The target is a phage tail assembly protein from Halomonas, possibly a single domain of it: MDEHGTPEYLTYSGDGHCDIELDRMVTLASGVEVGALRMREPTVEDQVRHDEAKGSEAAKEIATMAHLCEMSPDDIKRLPLKSYKRLQEAYQGFLL

The starting binder is a nanobody of 112 residues, numbered sequentially along its chain: EVQLVESGGGLVQAGGSLRLSCVASGIDISSVIMAWYRQPPGNERDWVATIIGKSTYYADSVKGRFTVSRDNAKNTLYLQMNSLEPEDTATYYCWDHRNEIWGQGTLVTVSS

Structure prediction before any mutation:
């Protein structure tokens, strides 16, 4: 945790993004490799899109995470669960 | 409409350097994952480098020799290639991960 109670692997920037360090390199669907992800701040429009989407709650959350991180749902589904939990924490940090 | 246009390829001797450019239109490259790939003659496209936010990642074969960067004001992605080897000969492609769009490619030939 840093001095503001934020996990050290999350960095919220003044430009409305959160940089999310991962515990390992991950390979996205296209073959690109990354050791970090980047989430933009959700808007009311993002929440409306989520609320109006079809599918299970898990599918809707995955689609929302994909959209906020400029990734595909397949990219999200391929993440180690530990990495996905960091995305969830980053999202919650925007809502506090 | 998203378009990516690569340039800067050419013939260079081993040990030389080139800087590739990828000019994007129809998308703000600062908000997406961008990558460079290369396709050696007669082979599949291979991932070379990724840029996401301020972070960069490289294939082992190019670490320390290649640098990916971008100029958000010009909406342009760059690949600085130093200490080129004949094995770097390939057509180099810019990749927009979000839209799954390739550029047309720019040929780099490294002679021994």

The site centres on the target's strands and loops from Met25 to Arg38, together with a second stretch from Glu70 to Asp75. The binder's framework residues Tyr37 and Trp47 meet the target's Ser30, Val32 and Glu33, while CDR2 lies along Glu33 to Arg38. CDR3 reaches the target's Leu28, Ser30, Glu70 and Asp75. All structures and outcomes here are computed predictions, and none has been measured. Each round alters the parent, meaning the best design so far, and is compared with it.

Round 1 makes the substitutions G53S+R98S. The binder's Gly53, in CDR2, only grazes the target's Arg38, while Arg98, in CDR3, rests against the target's Glu70 and forms a salt bridge with it. The variant comes out far behind in the prediction, with no reliable placement on the target. Serine cannot supply a salt bridge, but either substitution could be responsible.

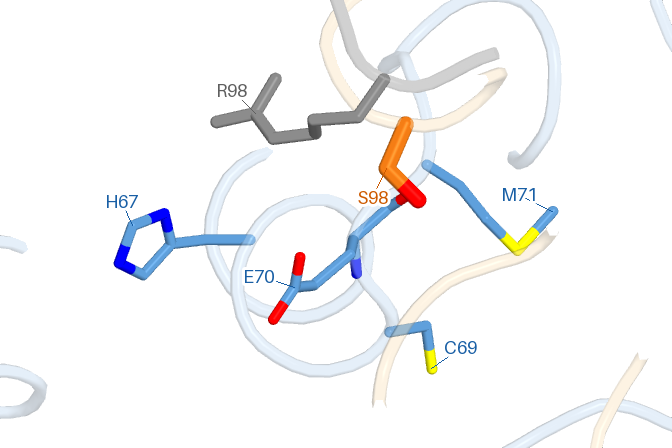
R98S near the target's His67, Cys69, Glu70 and Met71, with the old side chain in gray, the new one in orange and target residues in blue. These views use one predicted model apiece and draw its polar contacts as dashes; only those that persist from model to model count as bonds in the text.

Round 2 tests R98S alone, at the binder residue that pairs with the target's Glu70. Predicted binding is greatly reduced, and the complex is again uncertain. This substitution is therefore enough to cause such a loss, probably because serine has neither the reach nor the positive charge to engage the carboxylate.

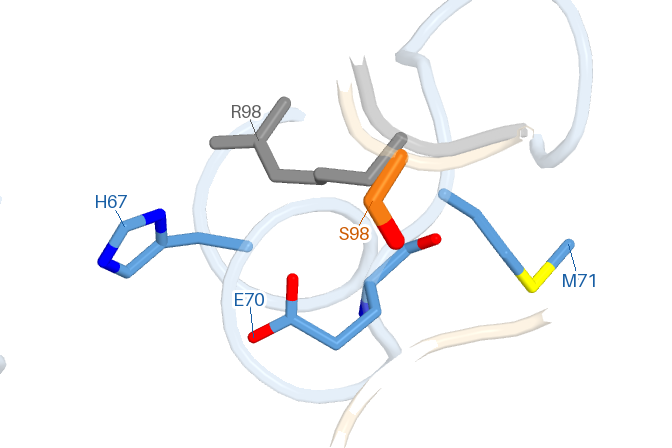
R98S laid onto the parent's pose, near the target's His67, Glu70 and Met71.

In round 3 the substitution is I52G, at a CDR2 residue that lies against the target's Leu37 and Arg38. The design falls far behind in the prediction and has no dependable pose. Removing the side chain likely leaves a nonpolar surface uncovered and may also loosen the loop.

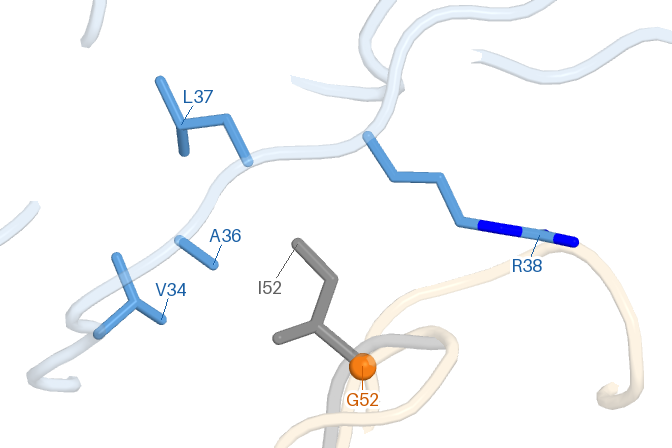
I52G laid onto the parent's pose, beside the target's Val34, Ala36, Leu37 and Arg38.

Round 4 combines I52N+G53R, changing both the isoleucine that touches the target's Leu37 and Arg38 and the glycine at the edge of Arg38. Predicted binding drops sharply, and no binding mode is well defined. A polar amide may suit Leu37 poorly, and a new arginine may repel Arg38, but these effects cannot be separated.

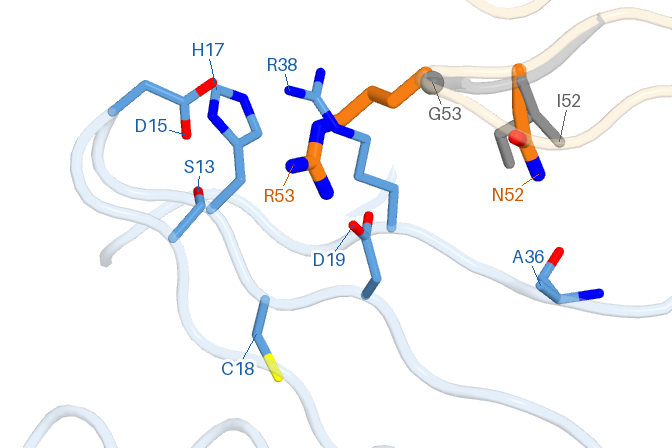
I52N+G53R laid onto the parent's pose, with target residues including Asp15, His17, Asp19, Ala36 and Arg38.

Round 5 introduces A35S at the end of CDR1, where the binder's alanine just brushes the target's Val32. The variant is far behind in the prediction, its position on the target unresolved. So slight a contact does not explain so large an effect, though a hydroxyl may be awkward in a confined, nonpolar space.

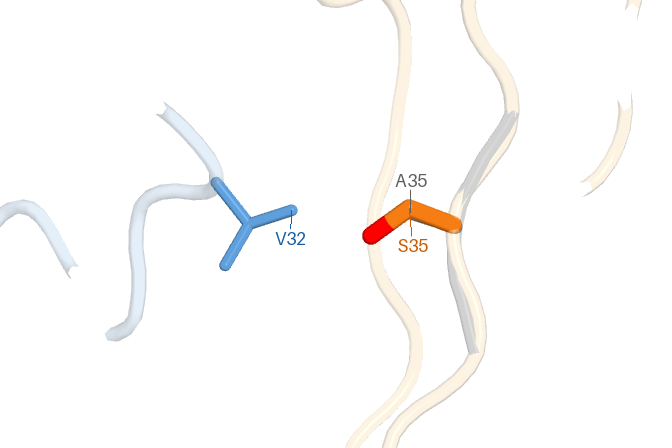
A35S laid onto the parent's pose, next to the target's Val32.

Round 6 pairs S31V+G53S. The binder's Ser31, in CDR1, makes only glancing contact with the target's Glu70, as Gly53 does with Arg38. Predicted binding is improved, and this design becomes the parent. Val31 and Ser53 both lie against the target's Arg38, and Ser53 forms a hydrogen bond to its Asp19. Arginine's long side chain offers a surface for packing, and aspartate readily accepts a bond from a hydroxyl. Both contacts plausibly help, although this round cannot divide the credit.

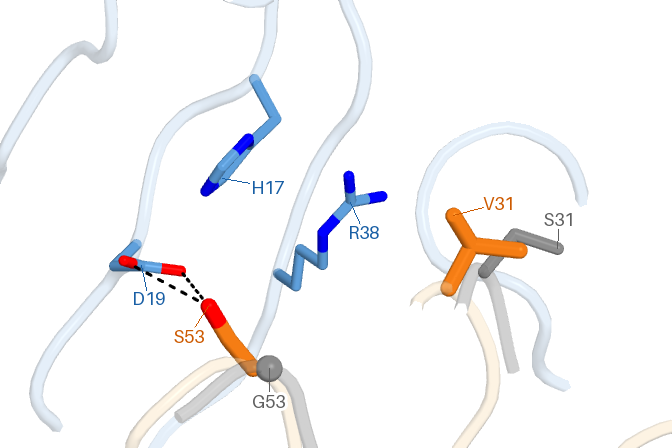
S31V+G53S with the target's His17, Asp19 and Arg38.

Round 7 applies Y57V+R98Y. The binder's Tyr57, in CDR2, covers the target's Met25, Val34, Gly35 and Ala36 and hydrogen bonds to the Ala36 backbone; Arg98 holds the salt bridge to Glu70. The pair comes out far behind in the prediction, without a trustworthy pose. Valine offers less surface and no hydroxyl, and tyrosine has no positive charge, so either change could account for the loss.

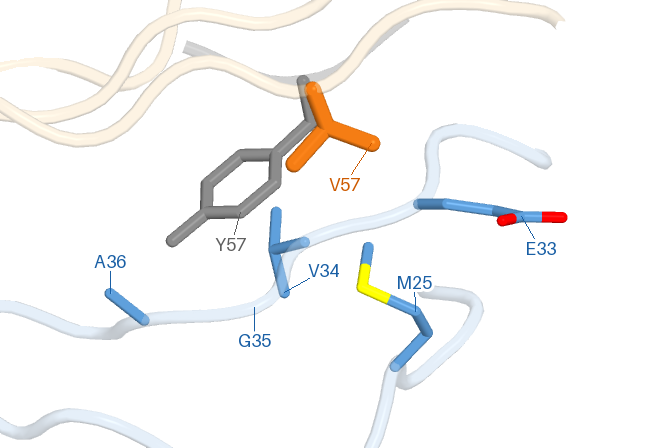
Y57V beside the target's Met25 and Glu33 to Ala36.

Round 8 makes the single substitution Y57K, exchanging the ring that spans the target's Met25 and Val34 to Ala36. Predicted binding is much reduced, and the modelled complex becomes unreliable. A flexible, charged lysine is probably a poor replacement for a flat ring that both covers a nonpolar patch and presents a hydroxyl to the backbone.

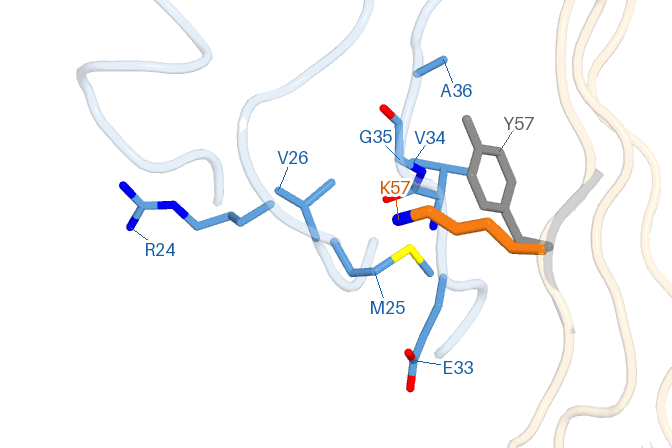
Y57K laid onto the parent's pose, near the target's Arg24 to Val26 and Glu33 to Ala36.

Round 9 tries I52L+Y57E, at the binder's contacts with the target's Leu37 and Arg38 and with the patch around Met25 and Val34. The prediction puts the variant far behind and leaves its docking in doubt. Glutamate brings charge to a largely nonpolar surface, while leucine keeps isoleucine's size but moves its branch. Leucine's own effect remains unknown.

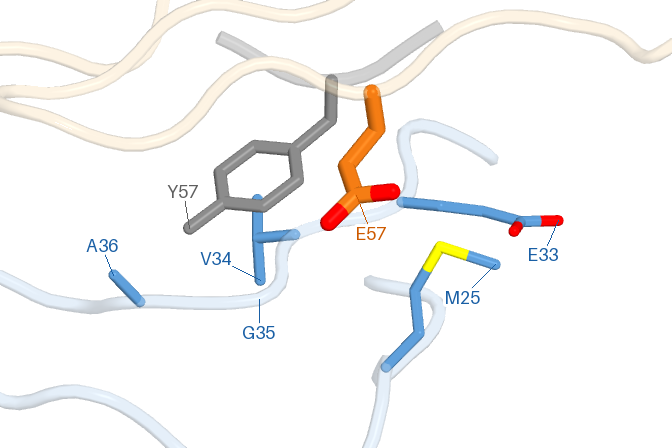
Y57E beside the target's Met25 and Glu33 to Ala36.

In round 10, R98F replaces the binder's salt-bridging partner for the target's Glu70 with an aromatic ring. A large fall in predicted binding follows, with no settled pose. Since small serine and bulky phenylalanine each fare badly in the prediction, the position appears to need arginine's charge and hydrogen bonding more than mere volume.

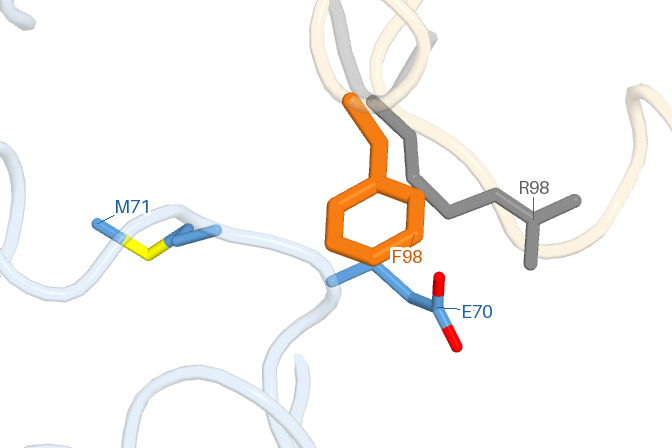
R98F near the target's Glu70 and Met71.

Round 11 turns to T50M in CDR2. The binder's threonine sits against the target's Val32 and Val34 and hydrogen bonds to the backbone of Glu33 between them. This design comes out far behind in the prediction and cannot be placed with assurance. Methionine lacks the hydroxyl and is longer, so it may both forfeit the bond and crowd the target's strand.

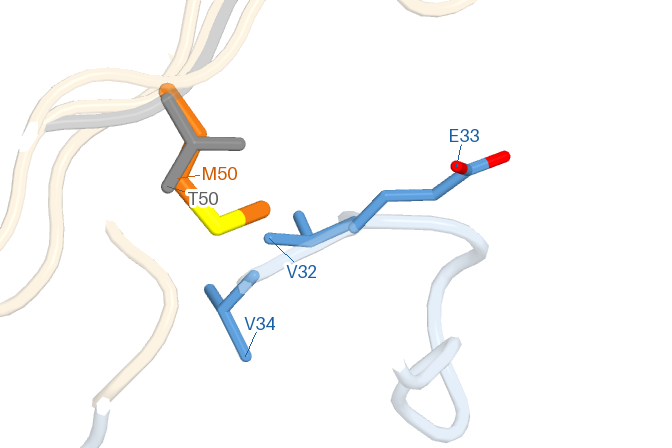
T50M laid onto the parent's pose, against the target's Val32, Glu33 and Val34.

Round 12 makes E100Y in CDR3, where the binder's glutamate has no consistent contact with the target. The variant comes out ahead in the prediction and is carried forward as the parent. Tyr100 lightly touches the target's Ala29, Ser30, Ser72 and Asp75. These contacts are too faint to explain the gain with any certainty. The ring may add a little surface at the rim, or removing a negative charge near Asp75 may ease repulsion.

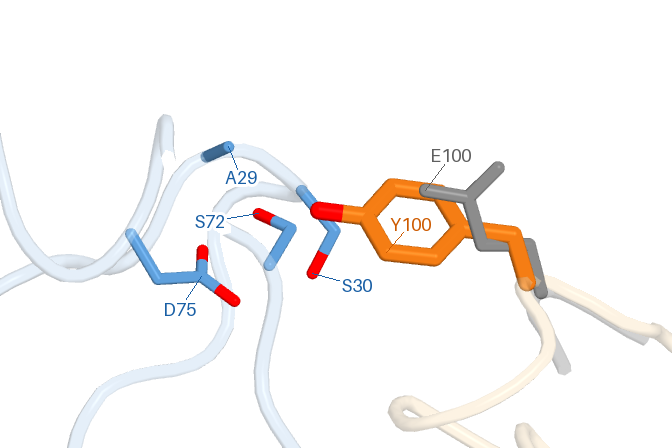
E100Y near the target's Ala29, Ser30, Ser72 and Asp75.

Round 13 tests S53A, at the binder's serine that hydrogen bonds to the target's Asp19. Predicted binding is reduced, and the parent stays. Ala53 only skims Asp19 and Arg38. Nearby, the binder's Val31 loses its contact with the target's Arg38 and Ile52 loses one with Ala36, although the binder's Ser30 gains a backbone hydrogen bond to Arg38. The hydroxyl thus seems both to engage Asp19 and to help seat the neighbouring residues.

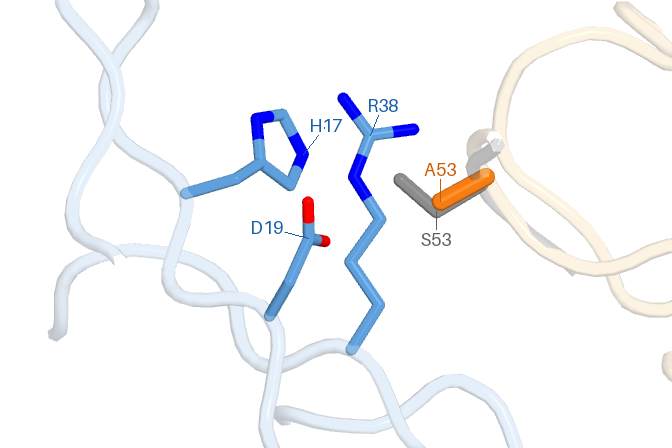
S53A with the target's His17, Asp19 and Arg38.

Round 14 combines I33F+Y57F. The binder's Ile33, in CDR1, contacts the target's Met71, while Tyr57 lies over Met25, Val34 and Gly35 and bonds to the Ala36 backbone. The result is far behind in the prediction, with no credible pose. Phenylalanine may be too bulky at position 33, and at 57 it keeps the ring but drops the hydroxyl. Neither explanation is tested on its own.

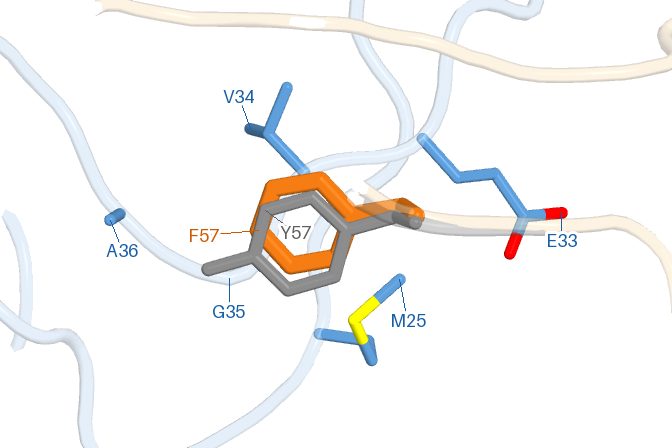
Y57F laid onto the parent's pose, beside the target's Met25 and Glu33 to Ala36.

Round 15 makes V31S, restoring the starting residue where the binder's valine rests on the target's Arg38. Predicted binding is steeply reduced, and the pose is no longer secure. With Ser53 and Tyr100 still in place, this shows that Val31 matters in its own right in this parent, probably by giving Arg38 a nonpolar surface to lie against.

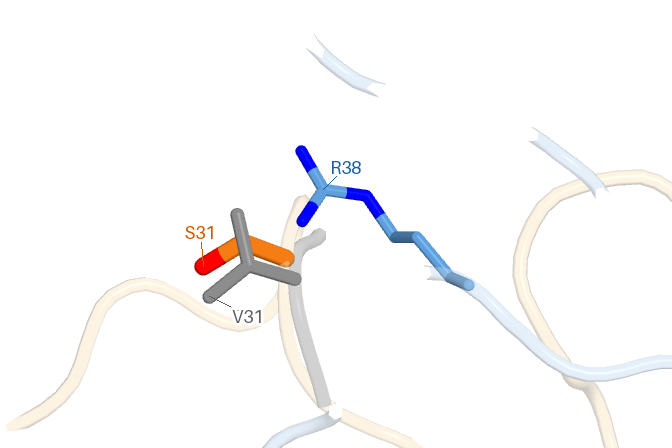
V31S laid onto the parent's pose, next to the target's Arg38.

Round 16 introduces I52V, shortening the binder side chain that now touches the target's Ala36, Leu37 and Arg38. The design comes out ahead in the prediction and becomes the parent. Val52 keeps the contacts with Ala36 and Leu37 and gives up the one with Arg38, against which Val31 and Ser53 both lie. Valine preserves the branched, nonpolar shape that glycine lacks, and its smaller size may let Arg38 settle more comfortably, though the contacts alone do not establish this.

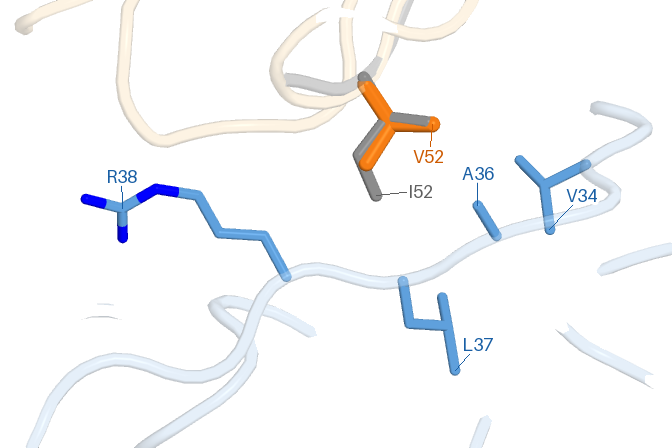
I52V beside the target's Val34, Ala36, Leu37 and Arg38.

Round 17 applies I33P to the binder's contact with the target's Met71. The prediction places this variant far behind, with no clear way of docking. Proline shortens the side chain, removes a backbone NH and restricts the chain, so it may disturb CDR1 as well as lose the packing on Met71.

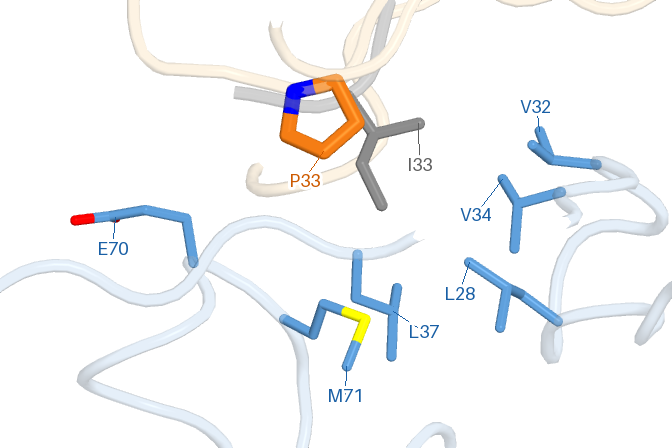
I33P laid onto the parent's pose, near the target's Leu28, Val32, Val34, Leu37, Glu70 and Met71.

The best design overall is that of round 16, carrying S31V+I52V+G53S+E100Y. It comes out far ahead of the starting nanobody in the prediction, and its interface is modelled with confidence.

Its sequence is: EVQLVESGGGLVQAGGSLRLSCVASGIDISVVIMAWYRQPPGNERDWVATIVSKSTYYADSVKGRFTVSRDNAKNTLYLQMNSLEPEDTATYYCWDHRNYIWGQGTLVTVSS

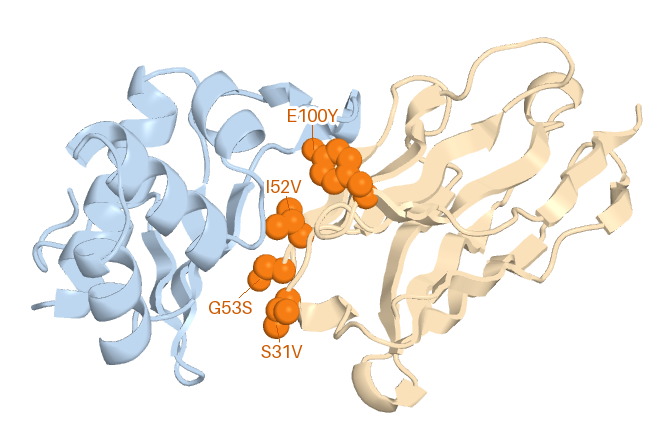
The whole final complex, with the target in pale blue, the binder in pale orange and the side chains that differ from the start as orange spheres.

Against this target, the predictions favor a binder that covers the nonpolar side chains of the central strand and hydrogen bonds to its backbone. The binder's Thr50 does both at the target's Val32 to Val34, and Tyr57 does both around Met25 and Val34 to Ala36. Arg98 supplies a long, positively charged partner for the target's Glu70, and Ile33 a branched, nonpolar one for Met71. The binder's Tyr37, Trp47, Trp95 and His97 also contact the target in both the starting and final designs, but their importance is untested.

Around the target's Arg38, the predictions favor compact side chains: valine at binder position 31 to pack against it, valine at 52 to meet Ala36 and Leu37, and serine at 53 to bond with Asp19. At position 100, on the rim near the target's Asp75, they prefer tyrosine to glutamate.

The changes to avoid, by the same predictions, are an uncharged residue at binder position 98, lysine at 57, methionine at 50, glycine at 52, proline at 33, serine at 31 or 35, and alanine at 53. Substitutions that fall behind only in pairs, including phenylalanine at 33 or 57 and leucine at 52, remain undecided individually.